Q: The target is the Veg protein from Clostridia, and the binder is a nanobody. What surface does it cover?

Target sequence: MKRNIGELNLVKEKISSLKGETVEMSINRGRKKIDNVSATVKDVYPSVFTVRIESARQPLQTFSYFDILCGNVKIQ

Starting nanobody: QVQLQESGGGLVQAGGSLRLSCVASGRSISSWIMVWFRQAPGKERKFVAAIVGGSADYAESVKGRFTISRDNAKNTVHLQMNSLKPEDTAVYYCHSVDSRYNENYWGKGTQVTVSS

Here is the predicted structure of the unmutated complex.
């Protein structure tokens, strides 16, 4: 499926609306490993956003909106 | 596995400039998210700047003064810091994300101290 600017903007708007909220995330870590975690959306920037995952060894993590668009990261 | 090594920190007078570098070893970072964070004493790590592809994001407090750039040939990310203020005093951390695996890597940090 071809990605376009409208889809990217919708993802950005969704993530922006979740700032400060705790959501369930599915994160593809490769090697058939998918992490299902509770994550708090911290900061939202034009190209990336950050989350805090208390269950992770390194709680502060960064994702691009493309990670959402391509399905490597899902908000549930 | 990937290792990140920051350099370029030091002591500088307010109004001065520093250029931080983060060299990655182990794998190419050309397609990765590269981020600078900083941590002042007693505070949480805070976002400073990120580069994703050809796009750069900045925290409002550094916009116009700091520039993030990437040199894929040298597997290196830079943070040019101009018009430095005492509030910029912190340990600066290079942070990278391999978007294929969403694996997060952190450097050990480099100290930047801006004296008034």
């Amino acid at each position: 499926m071809k990605r376009n600017i409208g889809e990217l903007n919708l993802v950005k708007e969704k993530i922006s609306s979740l700032k400060g909220e705790t959501v369930e995330m599915s994160i593809n870590r490769g090697r058939k490993k998918i992490d299902n975690v509770s994550a708090t959306v911290k900061d939202v920037y034009p190209s990336v956003f950050t989350v805090r995952i208390e269950s992770a060894r390194q709680p502060l993590q960064t994702f691009s909106y493309f990670d959402i668009l391509c399905g490597n990261v899902k908000i549930q | 596995q990937v290792q990140l090594q920051e350099s370029g920190g030091g002591l500088v007078q307010a109004g001065g400039s520093l250029r931080l570098s983060c060299v990655a070893s182990g794998r190419s970072i050309s397609s990765w998210i590269m981020v600078w964070f900083r941590q002042a004493p007693g505070k949480e790590r805070k976002f400073v700047a990120a580069i994703v592809g050809g796009s750069a994001d900045y925290a409002e407090s550094v916009k116009g003064r700091f520039t993030i750039s990437r040199d894929n040939a040298k597997n290196t990310v830079h943070l040019q810091m101009n018009s430095l203020k005492p509030e910029d005093t912190a340990v600066y951390y290079c942070h990278s994300v391999d978007s294929r695996y969403n694996e997060n890597y952190w450097g050990k940090g480099t100290q930047v101290t801006v004296s008034s």

A: Mostly a face of β-strands, including target Val48 and Leu60 to Ser64, flanked by the Tyr45–Pro46–Ser47 loop and by Asn28 to Gly30. The nanobody's CDR2 meets that loop, CDR3 reaches from target Thr62 to Arg29, and framework aromatics cover target Tyr45 and Leu60. Numbering runs sequentially along each chain, not by an antibody scheme. All structures and binding outcomes here are computed predictions, not measurements.

Q: Taking the starting nanobody as the working design, what does Ala50Val + Ser99Tyr do?

A: This mutant is predicted to bind worse. In CDR2, Ala50 sits against target Val48, whereas the larger valine only grazes it, and binder Asp57 loses its hydrogen bond to the target's Ser47 backbone. In CDR3, Tyr99 stays as marginal to target Asp67 and Asn72 as serine is. Crowding near Val48 is plausible, but neither substitution is isolated.

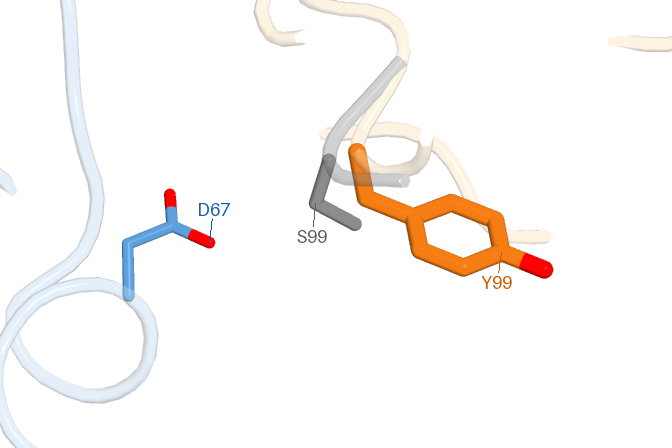
Ser99Tyr near target Asp67, with the old side chain in gray, the new one in orange and target residues in blue. Here and below, any dashes link polar atoms that lie close in one sampled model; only those that persist from model to model count as bonds in the text.

Q: What about Val35Leu + Tyr101Phe?

A: Predicted affinity is about unchanged, so neither is kept. Leu35 in CDR1 reaches target Thr62 more fully than valine, while binder Phe47 and Asp57 lose some packing. In CDR3, Phe101 lies against target Arg29 and Gly30 as tyrosine does, suggesting that the hydroxyl is dispensable.

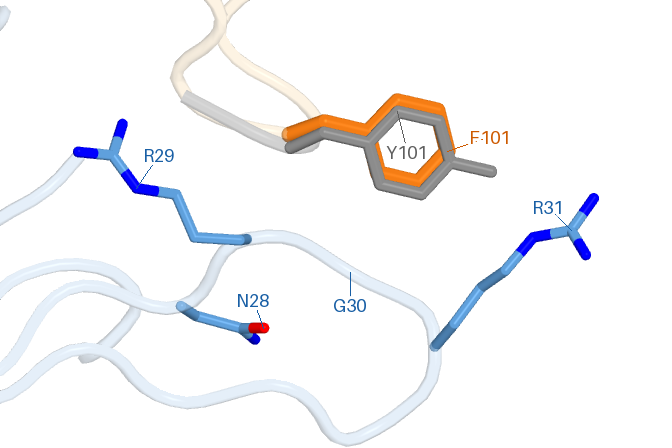
Tyr101Phe beside target Asn28, Arg29, Gly30 and Arg31.

Q: And Asn104Gln, in CDR3?

A: Predicted affinity rises. Both side chains rest against target Gln61, but glutamine also hydrogen-bonds to the backbone of target Thr62. Its extra methylene probably gives the amide the reach to meet that strand. This mutant becomes the working design.

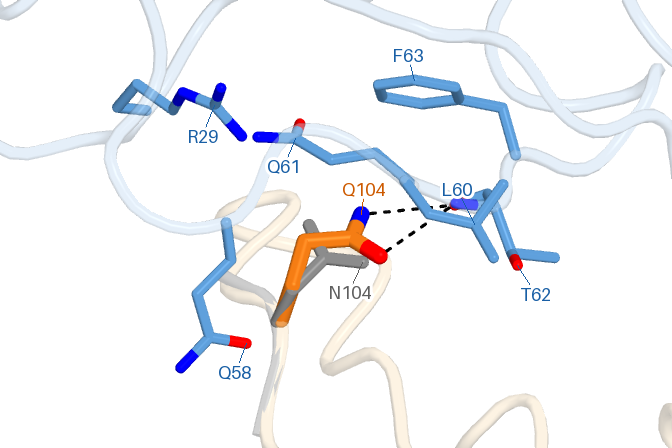
Asn104Gln with target Gln61, Thr62 and their neighbors.

Q: How does Val52Ile + Glu103Phe fare?

A: It is predicted to bind better, and both substitutions join the working design. Glu103 in CDR3 has no steady partner, whereas phenylalanine lies against target Arg29, a residue well suited to aromatic rings. In CDR2, Ile52 trades valine's packing against target Ser47 for light contact with Ser47, Val48 and Ser64. Binder Ile33 also gains target Val48, and the backbone of binder Arg100 hydrogen-bonds to target Asn72. The credit cannot be divided from this mutant.

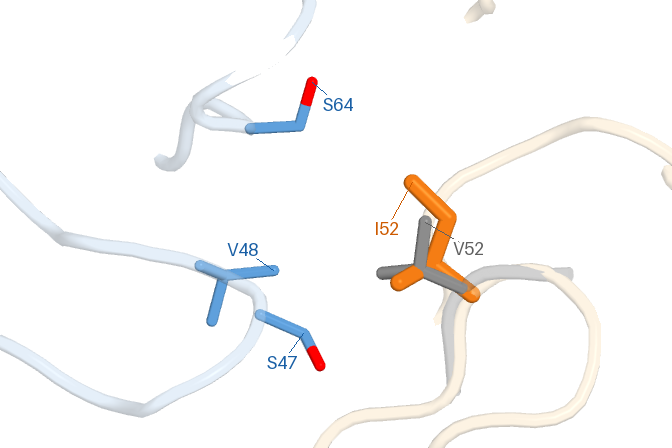
Val52Ile near target Ser47, Val48 and Ser64.

Q: What happens with Tyr101Arg?

A: The predicted effect is negative. Tyrosine spreads across target Asn28, Arg29 and Gly30, and its backbone hydrogen-bonds to Arg29. Arginine keeps only the packing against Arg29 and brings a positive charge close to target Arg31. Lost ring contact and repulsion may both contribute.

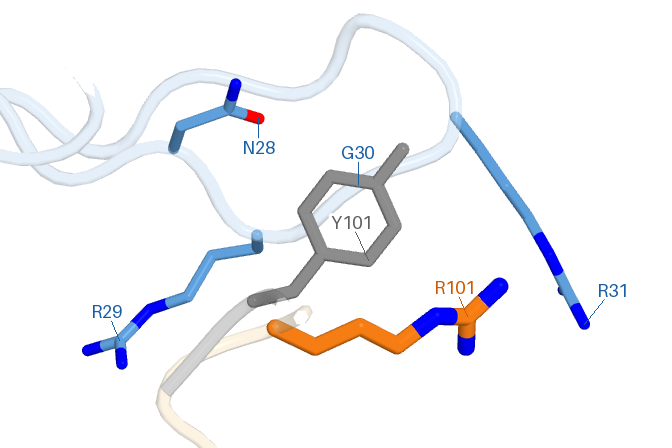
Tyr101Arg beside target Asn28, Arg29, Gly30 and Arg31.

Q: And Gln104Tyr?

A: Predicted affinity falls sharply. Tyrosine contacts and hydrogen-bonds to target Arg29 and Gln61, but gives up the bond to the target's Thr62 backbone. Binder His95 and Val97 lose their hold on Thr62 too. The bulky ring seems to displace CDR3 from this strand, a loss its new bonds do not repay.

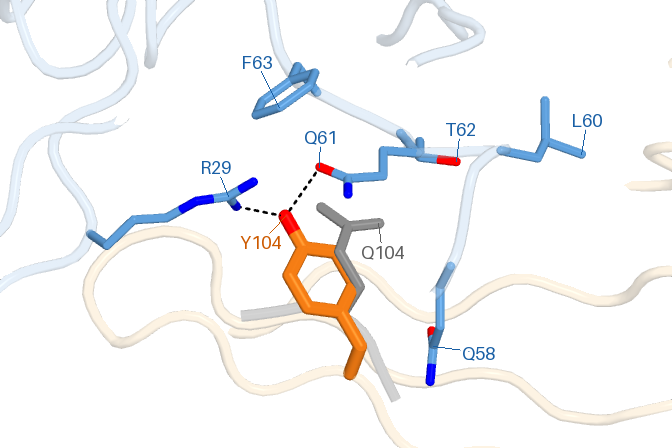
Gln104Tyr among target Arg29, Gln61 and Thr62.

Q: What does Trp32Asp + Gly54Asp do?

A: Predicted binding stays much the same, and the pair is not kept. These CDR1 and CDR2 positions have no lasting contact with the target before or after, so the added charges apparently find nothing to act on.

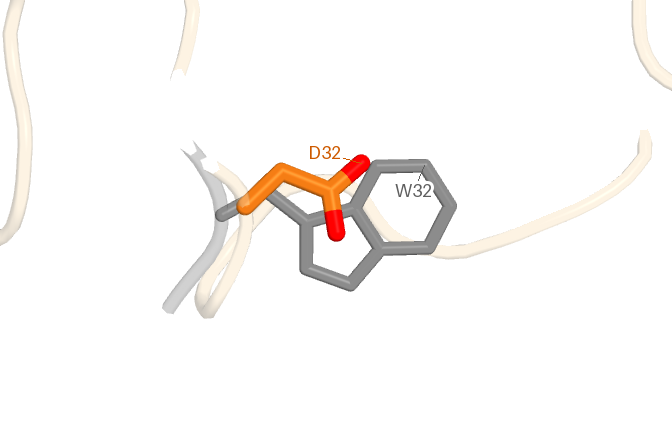
Trp32Asp, with no target residue close enough to be drawn.

Q: Next, Asp57Val + Val97Gln?

A: The pair is predicted to destabilize the complex greatly. Asp57 in CDR2 nestles against target Tyr45, Pro46 and Ser47, hydrogen-bonding to the Ser47 side chain and the backbones of Ser47 and Val48. Valine touches Pro46 and Val48, but its side chain cannot make those bonds. In CDR3, Gln97 keeps valine's contact with target Thr62 and adds a bond to its backbone. The lost aspartate network is the likelier cause, though it is not isolated here.

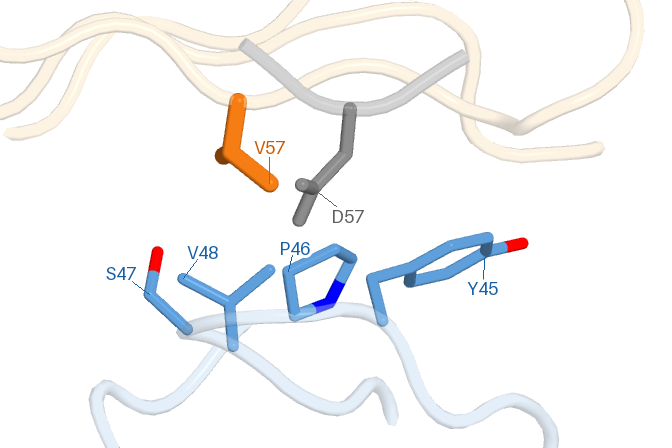
Asp57Val at target Tyr45, Pro46, Ser47 and Val48.

Q: What about Asp57Ser + Phe103His?

A: This mutant is expected to bind worse. Ser57 still touches target Pro46 and hydrogen-bonds to Ser47, but misses the loop's backbone; a short hydroxyl seems a poor stand-in for a carboxylate. His103 exchanges packing against target Arg29 for a bond to its backbone, while binder Tyr101 loses its own bond there. Either substitution could contribute.

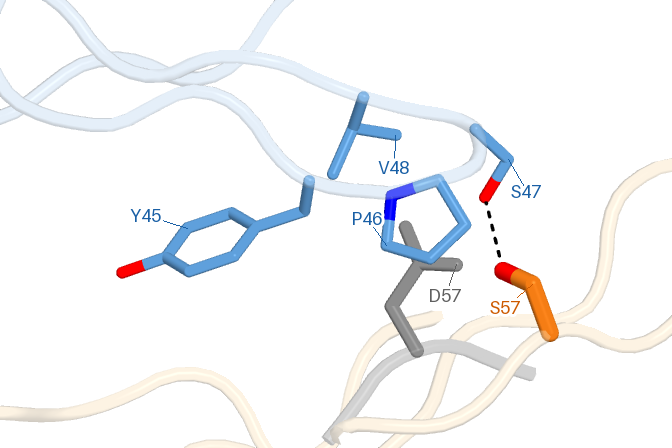
Asp57Ser at target Tyr45, Pro46, Ser47 and Val48.

Q: And Ser55Lys, in CDR2?

A: The predicted effect is neutral, and serine stays. Either side chain only brushes target Ser47, so lysine's length and charge are probably accommodated by solvent.

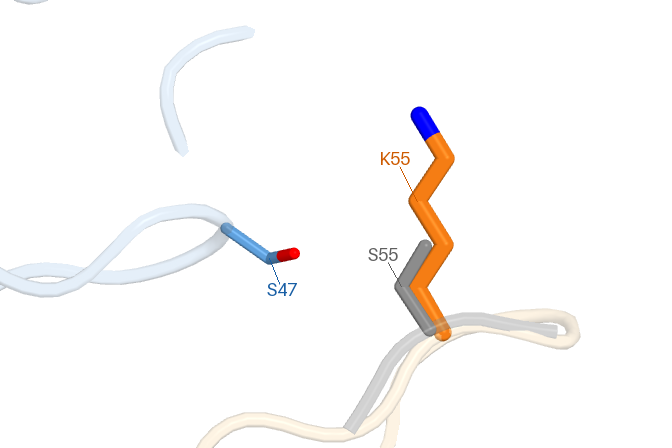
Ser55Lys near target Ser47.

Q: How does His95Tyr + Phe103Lys do?

A: It is predicted to bind far worse. His95, at the base of CDR3, hydrogen-bonds to target Thr62. The larger tyrosine presses against that residue and bonds to its backbone instead, while binder Val97 loses contact with it. Lys103 gives up the packing against target Arg29 and puts a positive charge near Arg31. Crowding and repulsion are both plausible, and cannot be separated.

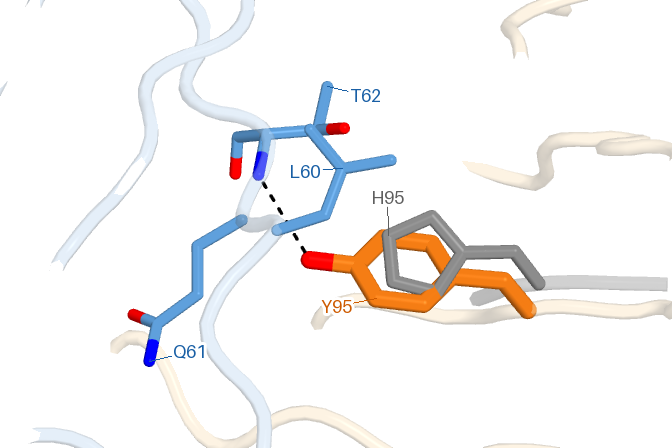
His95Tyr beside target Leu60, Gln61 and Thr62.

Q: What does Asp57His do alone?

A: It is expected to hurt badly. Histidine touches only target Ser47 and makes none of aspartate's hydrogen bonds. The binder also shifts, with its Ile33 leaving target Val48 and Phe63, and its Phe37 leaving target Leu60. This single substitution suggests that the compact carboxylate anchors the wider interface.

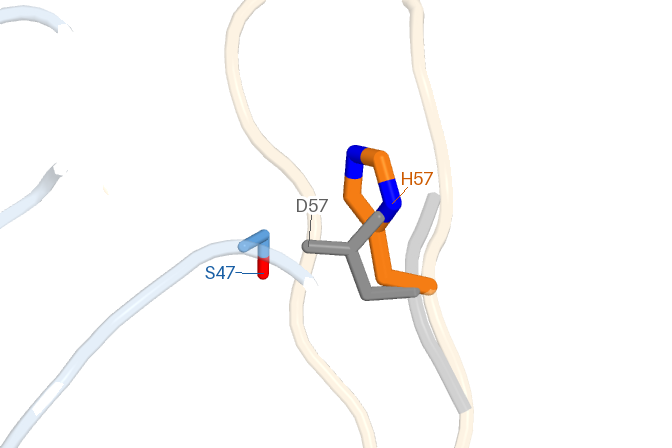
Asp57His near target Ser47, with the old binder laid onto the new pose.

Q: And Asp57Asn + Tyr101Met?

A: Predicted affinity falls steeply. Asparagine preserves aspartate's packing and its bonds to target Ser47, but loses the charge and the bond to the target's Val48 backbone. Met101 retains only target Arg29, without the ring's coverage of Asn28 and Gly30, and binder Phe103 slips off Arg29. With both sites changed, neither can take the whole blame.

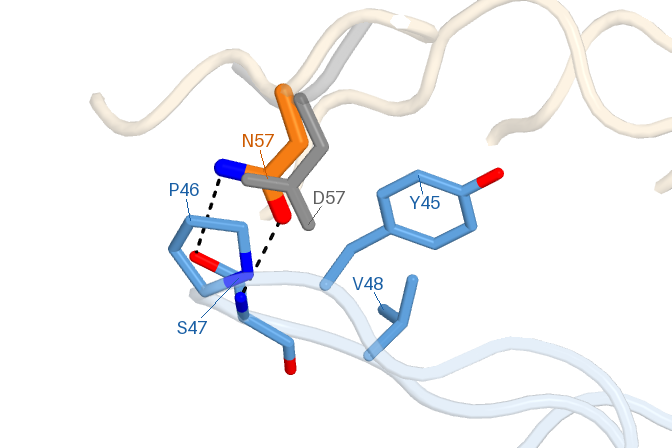
Asp57Asn at target Tyr45, Pro46, Ser47 and Val48.

Q: What about Ile52Gln?

A: The predicted effect is negative. Isoleucine lightly touches target Ser47, Val48 and Ser64, and glutamine reaches only the serines. Such faint contacts explain little, though a branched nonpolar side chain may suit the space beside Val48 better than an amide.

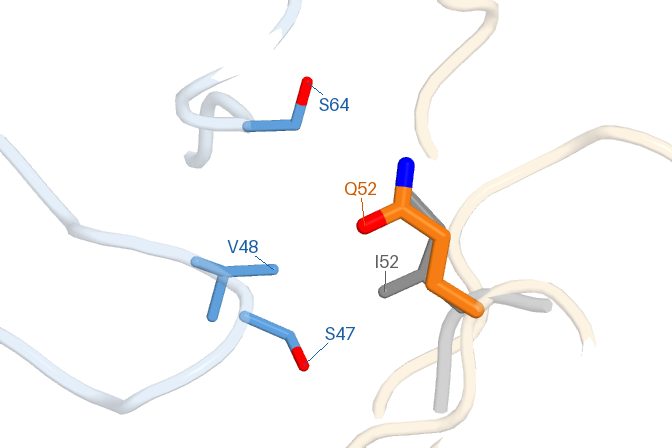
Ile52Gln near target Ser47, Val48 and Ser64.

Q: And Ser55Arg + Asp57Ser?

A: Together they are predicted to destabilize the complex severely. Arg55 finds no steady partner, losing even serine's slight contact with target Ser47. Ser57 again bonds to Ser47 without engaging the loop's backbone, and binder Ile33 and Phe37 lose hydrophobic contacts. That resembles the other replacements of Asp57, although arginine may add to the cost.

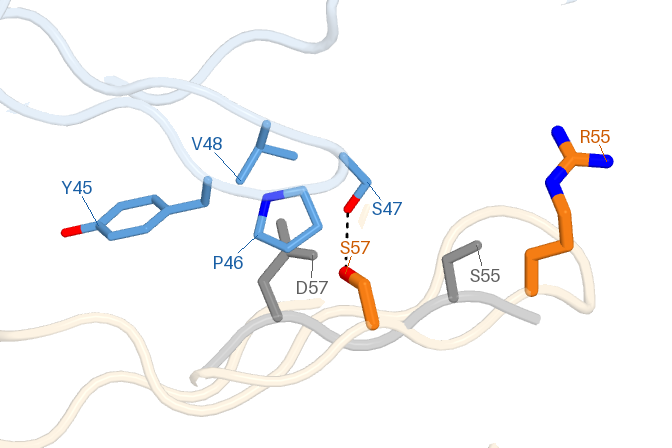
Asp57Ser and Ser55Arg by target Tyr45, Pro46, Ser47 and Val48.

Q: What happens with Phe103Asn?

A: Predicted affinity hardly moves, and phenylalanine stays. Asparagine only skims target Arg29, and binder Tyr101 loses its backbone bond to that residue. The ring at 103 therefore looks dispensable, despite its visible contact.

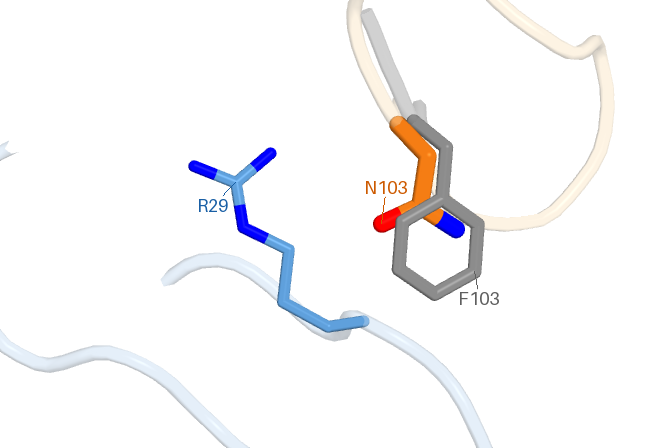
Phe103Asn beside target Arg29.

Q: And Phe103Glu + Gln104Asn, which restores the starting residues there?

A: This mutant is predicted to bind much worse. Glu103 forms a salt bridge with target Arg31 instead of resting against Arg29, and Asn104 bonds to target Gln61 instead of the Thr62 backbone. Binder Arg100 and Tyr101 also lose their backbone bonds to the target. Shortening 104 probably contributes, given the earlier single substitution, and the salt bridge does not rescue the pair.

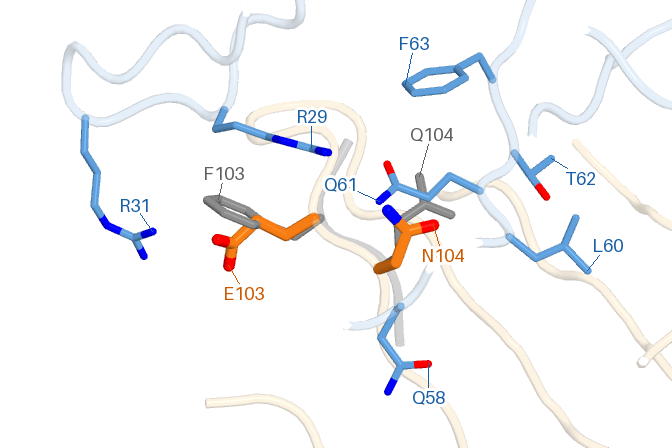
Gln104Asn and Phe103Glu with target Arg29, Arg31, Gln61 and Thr62.

Q: What does Tyr101Lys do?

A: It is expected to hurt. Lysine touches target Arg29 but loses Asn28, Gly30 and the backbone bond, even as binder Asn102 gains contacts with target Ile27 and Asn28. As with arginine, a flexible, positive chain seems unable to replace a flat ring on this basic patch.

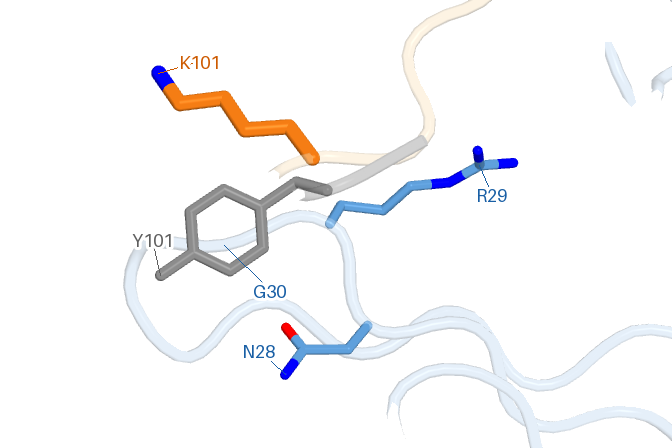
Tyr101Lys beside target Asn28, Arg29 and Gly30.

Q: And Asn102Val, in CDR3?

A: Predicted affinity falls. Valine keeps the backbone bond to target Arg29 and the contact with Phe63, and adds target Asp67 and Asn72. However, binder Tyr101 loses target Asn28 and its bond to Arg29, and binder Phe103 leaves Arg29. The branched side chain may reshape the loop at its neighbors' expense.

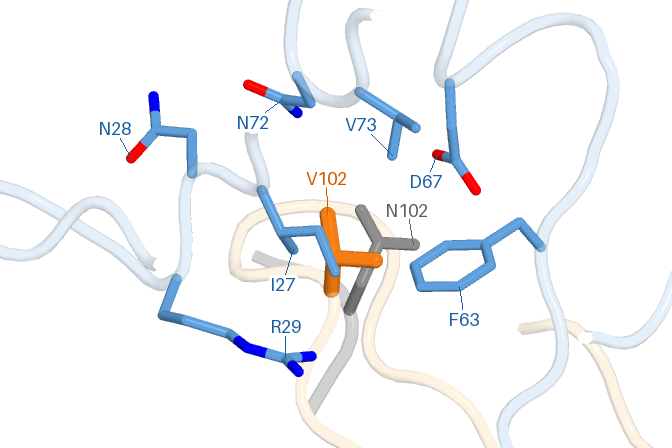
Asn102Val among target Arg29, Phe63, Asp67 and Asn72.

Q: Which design is best overall?

A: The working design carrying Val52Ile + Glu103Phe + Asn104Gln. It is predicted to bind far better than the start, with a confidently modelled interface.

Final nanobody: QVQLQESGGGLVQAGGSLRLSCVASGRSISSWIMVWFRQAPGKERKFVAAIIGGSADYAESVKGRFTISRDNAKNTVHLQMNSLKPEDTAVYYCHSVDSRYNFQYWGKGTQVTVSS

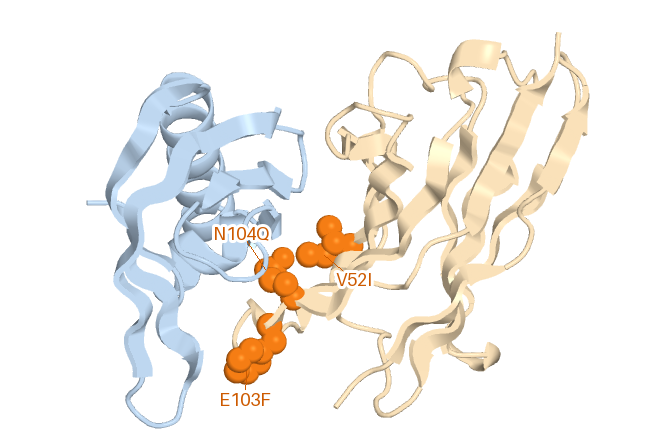
The whole final complex, with the target in pale blue, the binder in pale orange and side chains that differ from the start as orange spheres.

Q: What does this target want from a binder?

A: The predictions favor aspartate at binder position 57, hydrogen-bonding into the target's Ser47–Val48 backbone, and glutamine at 104, long enough to reach the target's Thr62 backbone. They favor an aromatic ring at 101 over target Asn28 to Gly30, asparagine over valine at 102, and isoleucine over glutamine at 52. Around these, binder His95 and Val97 hold target Thr62, while binder Ile33, Phe37, Phe47, Ala50 and Trp106 supply the nonpolar packing, a role inferred mainly from the models. Binder positions 32, 54 and 55 look tolerant, and 103 accepts phenylalanine or asparagine.

The predictions disfavor replacing Asp57, putting a bulky ring at 104, and bringing positive side chains near target Arg29 and Arg31. New contacts tend not to pay when they cost the existing hydrogen bonds to the target's backbone.